The target is the Lj965 prophage protein from Lactobacillus.

Target sequence: MDSLFKIYWFEVKFQDKDSSKTRPIVTIIFNNEALSFEVLGVYSIKDKYKTNPYYKSFMYEVKDWQQANFKEPSFINIARPMEIPFTALIGKKYGGSLTTKDVQGLMNLYNNYWLAR

Starting nanobody, numbered sequentially along the chain: QVQLQESGGGLVQTGGSLRLSCKASGRRLFIFYMAWSRQAPGKQREFVASINSVDDTTYYSGSVKGRFTVSRDNAKETVYLQMNDLKPEDSAVYYCAADLNYTPSRDLSDYDYWGRGTQVTVSS

Predicted complex (target, then binder):
């Protein structure tokens, strides 16, 4: 199953809003019990993510963004994972894949963050 | 917390085959390595096989190379150990282990989470 570490354009409904938006997301973990994916949001580069220590602890800077088919330098927020049913991705095509280097870096930051919590 | 549950052990004749499974559950953290080890009575626990979750690289101990195959299914978070051409010296409790850190290692001391084990008995 080649469905992890893929970038999808997915309609996301926010709990604090009565609306939805299309956002790039990355699949990172499949939950066999719930039949769901854990996904992370993708964000455009901003100076605060690079310079402010608060953001550095949970905003992962994608190193090989061109190889992953992003349009621009991007960050991935590992502090707010979302779960979506696997059926929400049936029939959708992914737009890119993270490189091995970025999978390793992303998931190392993810584990370090959540182990400390 | 990662929880690991082995299954598929049992009694088998020399030359037979078994397939072990290890299912990970619990708090959602990314497992970089899954490994199999075994321990026979009166012996130290020994490394059997491992698989890296990012690139599927595998490693085998010399005593099982060519007879055992480790594999996984990321969608199910299950790791398998296919054991072929079993011998009486393969009799042991088989344990599954998980490492949440990316450090290239085949050393059992690097593994943070362990299952309860499943018994494999190979009769002559």
């Amino acid at each position: 199953m080649d469905s992890l570490f893929k970038i999808y354009w997915f309609e996301v409904k926010f709990q604090d809003k009565d609306s939805s938006k299309t956002r790039p997301i990355v699949t990172i973990i499949f939950n066999n019990e719930a039949l769901s994916f854990e996904v992370l949001g993708v964000y455009s580069i901003k100076d605060k993510y690079k310079t402010n220590p608060y953001y550095k602890s949970f905003m992962y800077e994608v190193k090989d963004w061109q190889q992953a088919n992003f349009k621009e330098p991007s960050f991935i927020n590992i502090a707010r994972p979302m779960e979506i049913p696997f059926t929400a991705l049936i029939g959708k095509k992914y737009g890119g894949s993270l490189t091995t280097k970025d999978v390793q870096g992303l998931m190392n930051l993810y584990n370090n963050y959540w182990l400390a919590r | 917390q990662v929880q690991l549950q082995e299954s598929g052990g049992g009694l088998v004749q020399t030359g037979g085959s078994l397939r072990l499974s290890c299912k990970a559950s619990g708090r959602r953290l990314f497992i970089f390595y899954m490994a199999w080890s075994r321990q026979a009575p009166g012996k130290q626990r020994e490394f059997v096989a491992s698989i890296n979750s990012v690139d599927d690289t595998t490693y085998y101990s010399g005593s099982v190379k060519g007879r055992f195959t480790v594999s996984r299914d990321n969608a199910k978070e299950t790791v398998y150990l296919q054991m072929n051409d079993l011998k009486p010296e393969d009799s042991a409790v088989y344990y599954c282990a998980a490492d949440l850190n990316y450090t290239p290692s085949r050393d059992l001391s690097d593994y943070d989470y362990w299952g309860r084990g499943t018994q494999v008995t190979v009769s002559s």

All structures and mutation effects here come from computer prediction, not measurement.

## Mutant 1

Would R27V, F32S, L100Y and Y102H be expected to strengthen the starting nanobody's grip?

Prediction: No, they weaken it.

In the parent (the best design so far), F32 in CDR1 lies against target Q104, M107 and N108. In CDR3, Y102 hydrogen-bonds to target Q104 and the L100 backbone to target N111. R27 only grazes the target. The mutant cannot be placed reliably, so its contacts are unknown, but serine probably cannot cover the surface that F32 does.

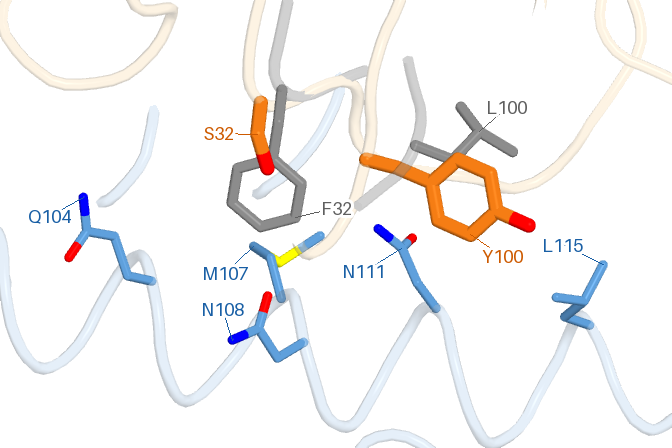
L100Y and F32S near target Q104, M107, N108 and N111, with old side chains gray, new ones orange and target residues blue. Dashes in these pictures mark polar contacts in a single prediction; the text follows the consensus of the predictions, so the two can differ.

## Mutant 2

Are F30Y, V54I, L100I and N101F together beneficial, detrimental or neutral?

Prediction: Beneficial.

Y30 in CDR1 preserves the packing on target F5 and M107 and the backbone hydrogen bond to target N111. In CDR2, I54 touches target V103 and Q104, where valine touched T100 and V103. I100 keeps its backbone bond and adds target L115, while F101 brushes target N108, N112 and L115, where asparagine had no steady contact. Extra nonpolar coverage may explain the gain, though no mutation is isolated. This becomes the parent.

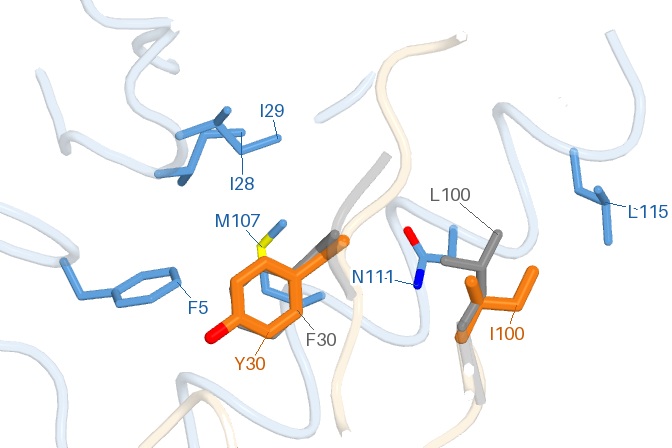
F30Y and L100I near target F5, M107, N111 and L115.

## Mutant 3

Rate R28I, L29Q and I100N: do they help, hurt or make no difference?

Prediction: They hurt badly.

The parent's R28 in CDR1 forms a salt bridge with target E38. Its L29 rests on target N111, W114 and L115, and I100 also reaches L115. The mutant has no dependable pose. Removing the charge while putting two polar amides beside a hydrophobic patch is a plausible cause.

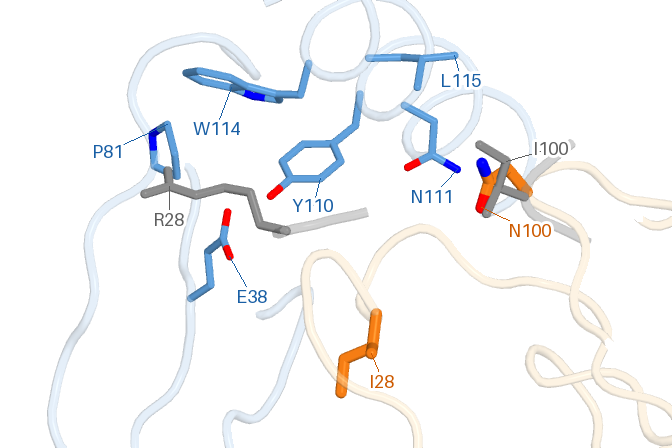
I100N and R28I, overlaid on the parent's pose, near target E38, N111, W114 and L115.

## Mutant 4

Would R27K, Y30H and Y113P be expected to tighten binding?

Prediction: No, they loosen it greatly.

In the parent, R27 hydrogen-bonds to the backbone of target R117, Y30 sits on target F5 and M107, and Y113 in CDR3 skims target L115. No clear complex emerges for the mutant. Histidine may be too small and polar at position 30, and proline could distort the base of CDR3.

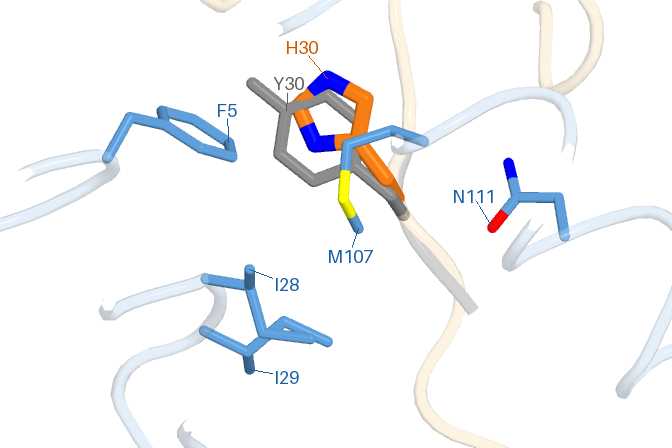
Y30H near target F5, I28, M107 and N111.

## Mutant 5

Which label fits R28M, Y30N and F32L: beneficial, detrimental or neutral?

Prediction: Strongly detrimental.

The parent's Y30 and F32 both press on target M107, and R28 pairs with target E38. The mutant lacks both rings and the charge, and its placement is uncertain. A flexible methionine often packs well against aromatic faces, which asparagine and leucine may replace poorly.

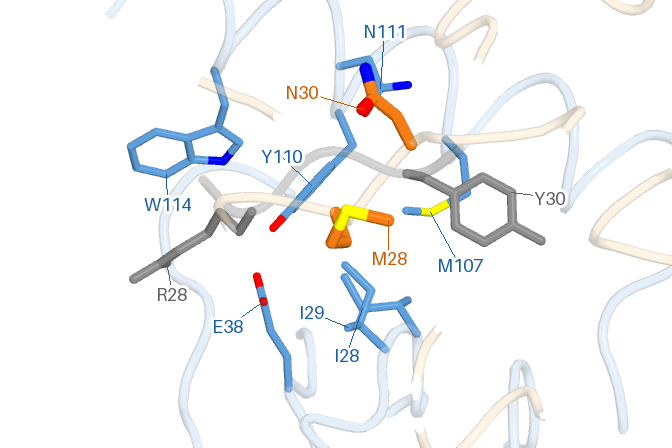
Y30N and R28M, overlaid on the parent's pose, near target E38, M107 and N111.

## Mutant 6

Do L29Y, F101Y and Y102T help, hurt or leave things unchanged?

Prediction: They hurt severely.

The parent's L29 fits against target W114 and L115, and F101 lightly touches L115. Y102 both packs on and hydrogen-bonds to target Q104, while its backbone bonds to target N108. The mutant finds no convincing pose. Threonine is probably too short to replace Y102, and tyrosine may crowd position 29.

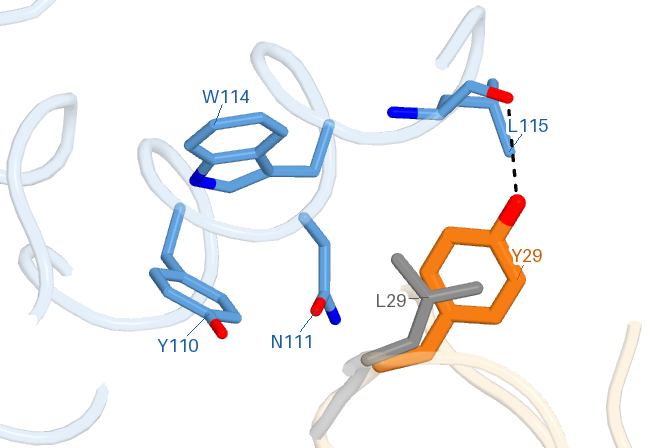
L29Y near target Y110, N111, W114 and L115.

## Mutant 7

Should R28F, F32L, I54V and Y113F improve the modelled grip?

Prediction: No, it becomes far weaker.

Phenylalanine cannot reproduce R28's salt bridge to target E38, and leucine offers target M107 and N108 less surface than F32. I54V shortens the side chain beside target V103, though the starting design also has valine there. Y113F alters a marginal contact. Without a trustworthy pose, positions 28 and 32 are only suspects.

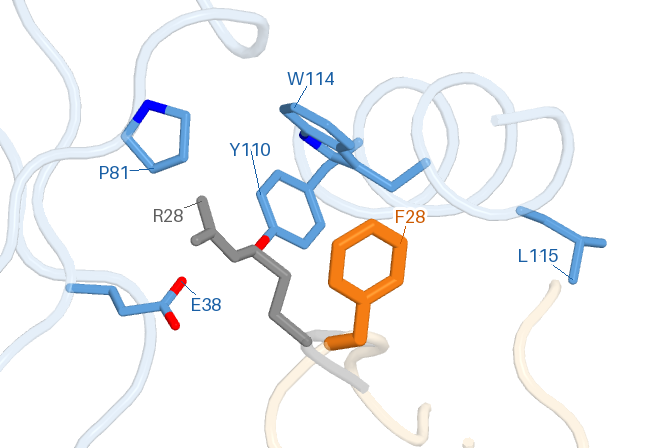
R28F near target E38, P81, Y110 and W114.

## Mutant 8

Classify R27D, F32S and Y102L as beneficial, detrimental or neutral.

Prediction: Highly detrimental.

R27D reverses the charge of a residue that bonds to the target backbone at R117. The other mutations remove the two rings covering target Q104, M107 and N108, and leucine has no side-chain group for hydrogen bonding. The complex is left ill-defined, as in mutant 1, which also changes these three positions.

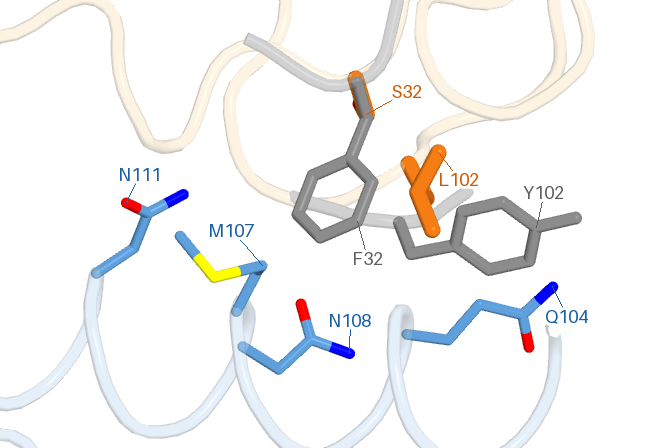
Y102L and F32S, overlaid on the parent's pose, near target Q104, M107, N108 and N111.

## Mutant 9

How do L29Y, F32Y and Y102W rate: helpful, harmful or neutral?

Prediction: Very harmful.

Each mutation enlarges a side chain that already touches the target: L29 at target W114 and L115, F32 at target M107 and N108, and Y102 at target Q104. No reliable binding mode results. These sites may need a particular shape that extra aromatic bulk spoils.

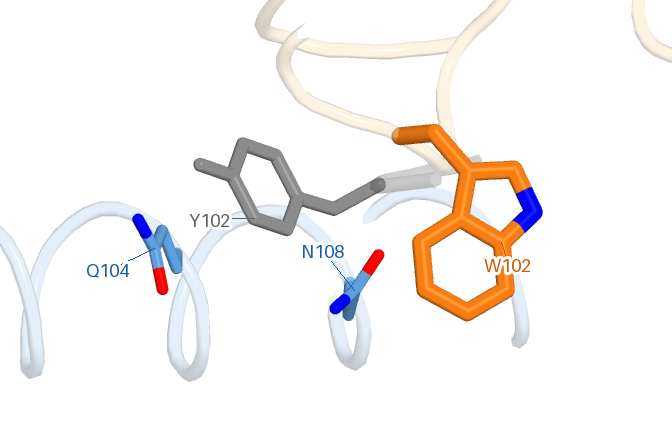
Y102W, overlaid on the parent's pose, near target Q104 and N108.

## Mutant 10

Would R27D, L29T and Y30W be expected to give a firmer hold?

Prediction: No, a much weaker one.

Aspartate cannot donate R27's hydrogen bond to the target backbone. Threonine offers target W114 and L115 less nonpolar surface than L29, and tryptophan may not fit where Y30 meets target F5 and M107. The mutant's pose is too uncertain to separate these explanations.

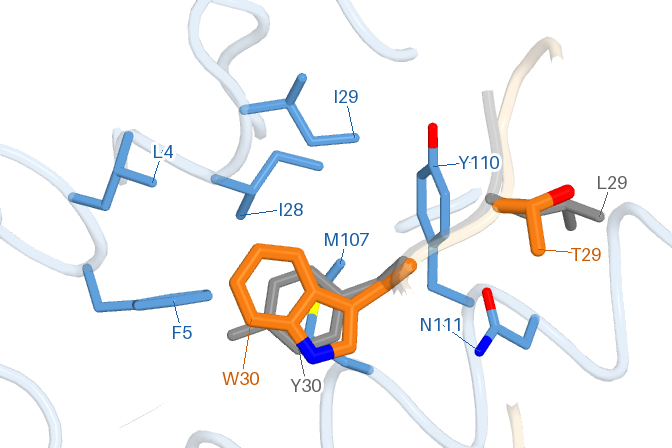
Y30W and L29T near target F5, M107, Y110 and N111.

## Mutant 11

Is the combination R28V, Y30L and D56W beneficial, detrimental or neutral?

Prediction: Markedly detrimental.

The parent's D56 in CDR2 has no steady target contact, whereas R28 pairs with target E38 and Y30 covers target F5 and M107. The mutant does not settle into a credible pose. Leucine keeps position 30 hydrophobic, so the result hints that the ring's shape matters too.

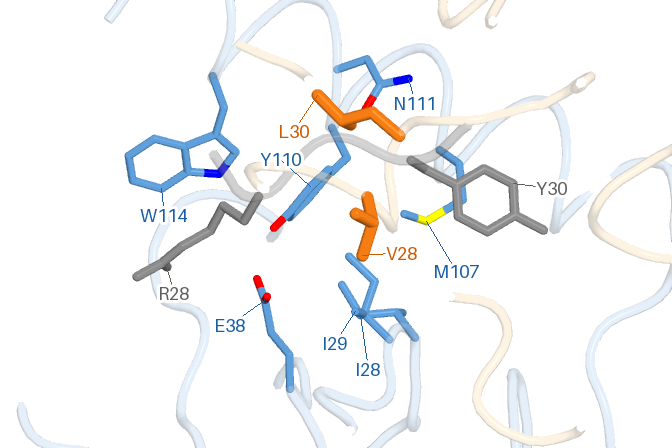
Y30L and R28V, overlaid on the parent's pose, near target E38, M107 and N111.

## Mutant 12

Rate R27Y, R28Y, I100L and Y102F: help, harm or no effect?

Prediction: Considerable harm.

Two CDR1 arginines that make polar contacts with target R117 and E38 become uncharged rings. Y102F keeps the ring beside target Q104 but drops its hydrogen-bonding hydroxyl, and I100L restores the starting residue. The mutant's contacts cannot be determined, although the loss of polar interactions is a reasonable guess.

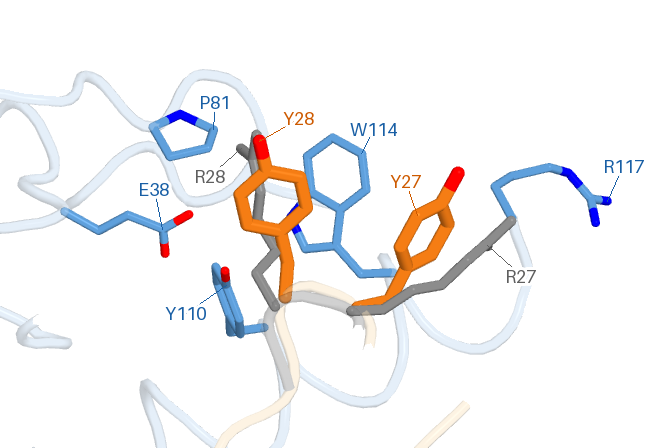
R28Y and R27Y near target E38, Y110, W114 and R117.

## Mutant 13

Would T57S, D99M and S105P be expected to strengthen binding?

Prediction: Yes, they strengthen it.

Position 57 in CDR2 and positions 99 and 105 in CDR3 make no steady target contact before or after. Elsewhere, F32 gains packing on target Q104 and F101 on target N112, while I100 shifts from target L115 to N111. The effect seems indirect, perhaps because proline stiffens CDR3 or methionine improves its internal packing. This is the new parent.

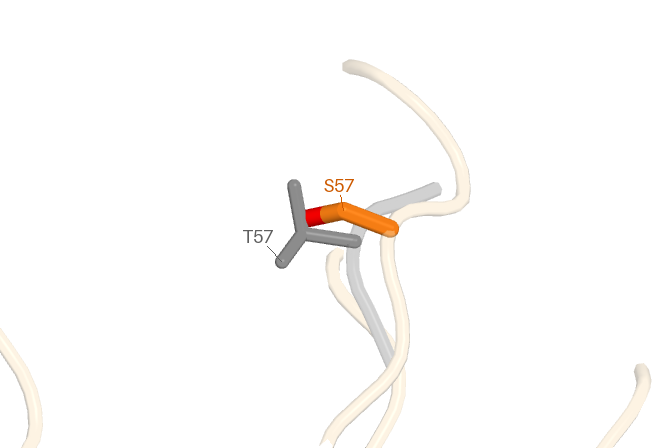
T57S, with no target residue close enough to show.

## Mutant 14

Choose a label for N52D, D110K and D112N: beneficial, detrimental or neutral.

Prediction: Neutral.

These charge changes, one in CDR2 and two in CDR3, involve no steady target contact in either design. L29 gains packing on target W114, and F101 takes over packing on target N111 from I100. The rearrangement brings no clear advantage, so the parent stays.

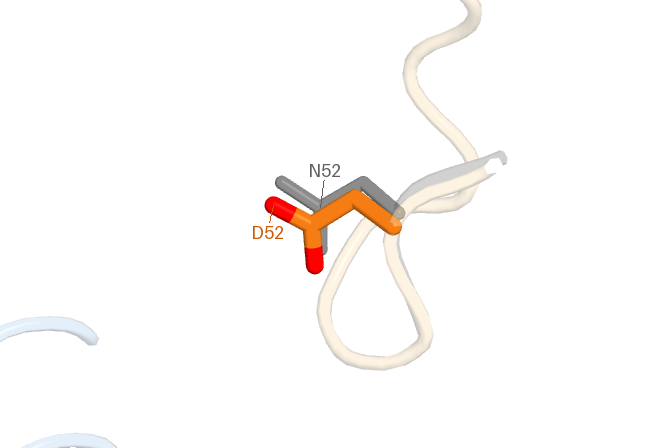
N52D, with no target residue near enough to draw.

## Mutant 15

Do R27D, R28S and F32E help, hurt or do neither?

Prediction: They hurt greatly.

In this parent, R27 bonds to the backbone of target W114, and R28 touches target I29 and N31 and forms a salt bridge with target E83. F32 covers target Q104, M107 and N108. The mutant has no well-defined pose. Trading two positive charges for two negative ones near target E83 is probably unfavorable, as is placing glutamate against target M107.

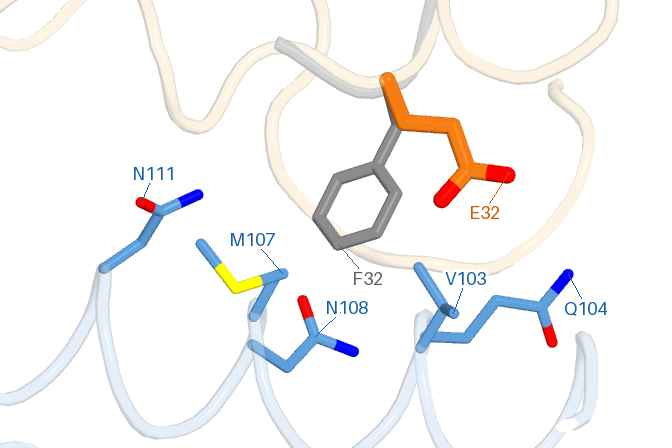
F32E, overlaid on the parent's pose, near target Q104, M107 and N108.

## Mutant 16

Should R27G, F32Y and I100L enhance the modelled grip?

Prediction: No, they weaken it sharply.

Y32 keeps phenylalanine's packing and adds hydrogen bonds to target Q104 and N108. L100 keeps the backbone bond to target N111 but packs on target L115 instead. G27 loses the bond to target W114, and R28 gives up target E83 for P81, Y110 and W114. L29 also loses target N111, and I54 loses target V103. Glycine may loosen CDR1, or the new hydroxyl may displace the binder. Added hydrogen bonds do not guarantee a better design.

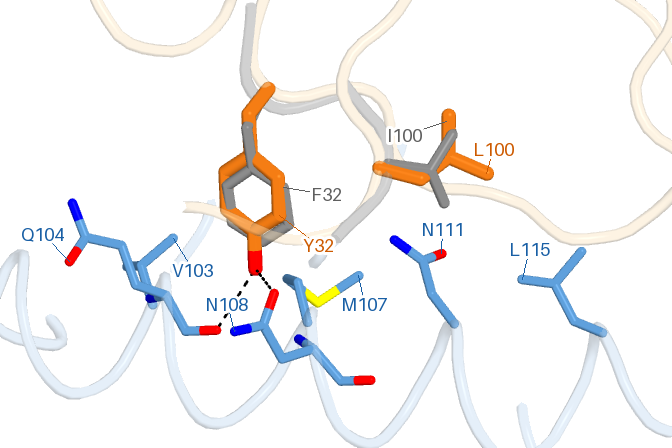
F32Y and I100L near target Q104, M107, N108, N111 and L115.

## Mutant 17

Are R28P, N52D, F101G and D110L beneficial, detrimental or neutral?

Prediction: Severely detrimental.

Proline removes the charge that pairs R28 with target E83 and constrains the CDR1 backbone. Glycine removes the F101 ring from target N112 and L115. The mutant cannot be positioned with confidence. Positions 52 and 110 lack steady contacts and change without net harm in mutant 14, making the other two mutations likelier causes.

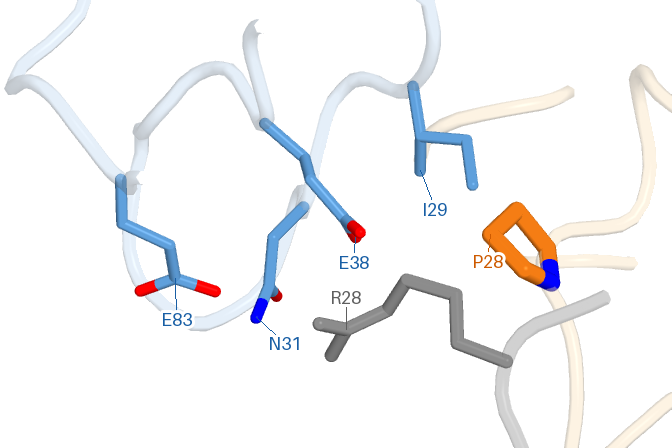
R28P, overlaid on the parent's pose, near target I29, N31, E38 and E83.

## Mutant 18

Rate Y33A, T103G and D110K: helpful, harmful or neutral?

Prediction: Helpful.

Neither position 33 in CDR1 nor 103 and 110 in CDR3 steadily touch the target, before or after. R28 loses its salt bridge to target E83, so that pairing appears dispensable. L29 gains target W114, and F101 replaces I100 in packing on target N111. Those packing shifts also accompany D110K in the neutral mutant 14, so the contacts do not explain the gain. Smaller residues at 33 and 103 may let the loops settle better. The mutations are kept.

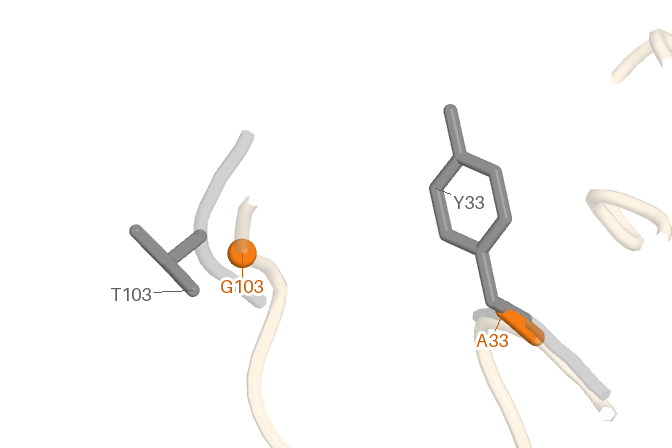
Y33A and T103G, with no target residue close enough to show.

## What the target wants

Mutant 18 is the best design, combining the mutations of mutants 2, 13 and 18. Its predicted binding is far better than the starting nanobody's, although the modelled interface is only moderately confident.

Final sequence: QVQLQESGGGLVQTGGSLRLSCKASGRRLYIFAMAWSRQAPGKQREFVASINSIDDSTYYSGSVKGRFTVSRDNAKETVYLQMNDLKPEDSAVYYCAAMIFYGPPRDLSKYDYWGRGTQVTVSS

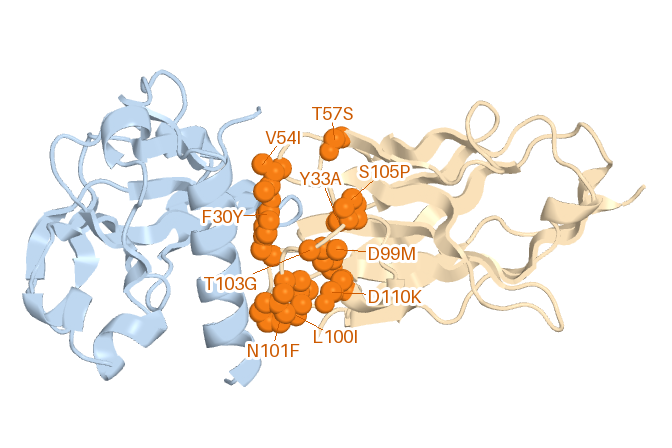
The final complex, with the target pale blue, the binder pale orange and side chains that differ from the start as orange spheres.

The predictions favor nonpolar and aromatic coverage of the target's helical surface from V103 to L115. In CDR1, that means leucine at 29 against target W114 and L115, tyrosine or phenylalanine at 30 against target F5 and M107, and phenylalanine at 32 across target Q104, M107 and N108. Arginines at 27 and 28 are worth keeping, although their partners vary and R28 ends up packing on target W114.

In CDR3, the favored residues are isoleucine at 100, phenylalanine at 101 against target N111, N112 and L115, and tyrosine at 102 hydrogen-bonding to target Q104. Backbone bonds tie binder positions 30 and 100 to target N111, and 102 to target N108. At the edges, I54 covers target V103 and framework A75 meets target N32.

The predictions argue against stripping the rings, adding bulk or acidic residues to the CDR1 contacts, and putting polar side chains beside target L115. Loop positions outside the interface offer safer room for improvement. Because every mutant combines several mutations, these preferences remain inferences about individual residues.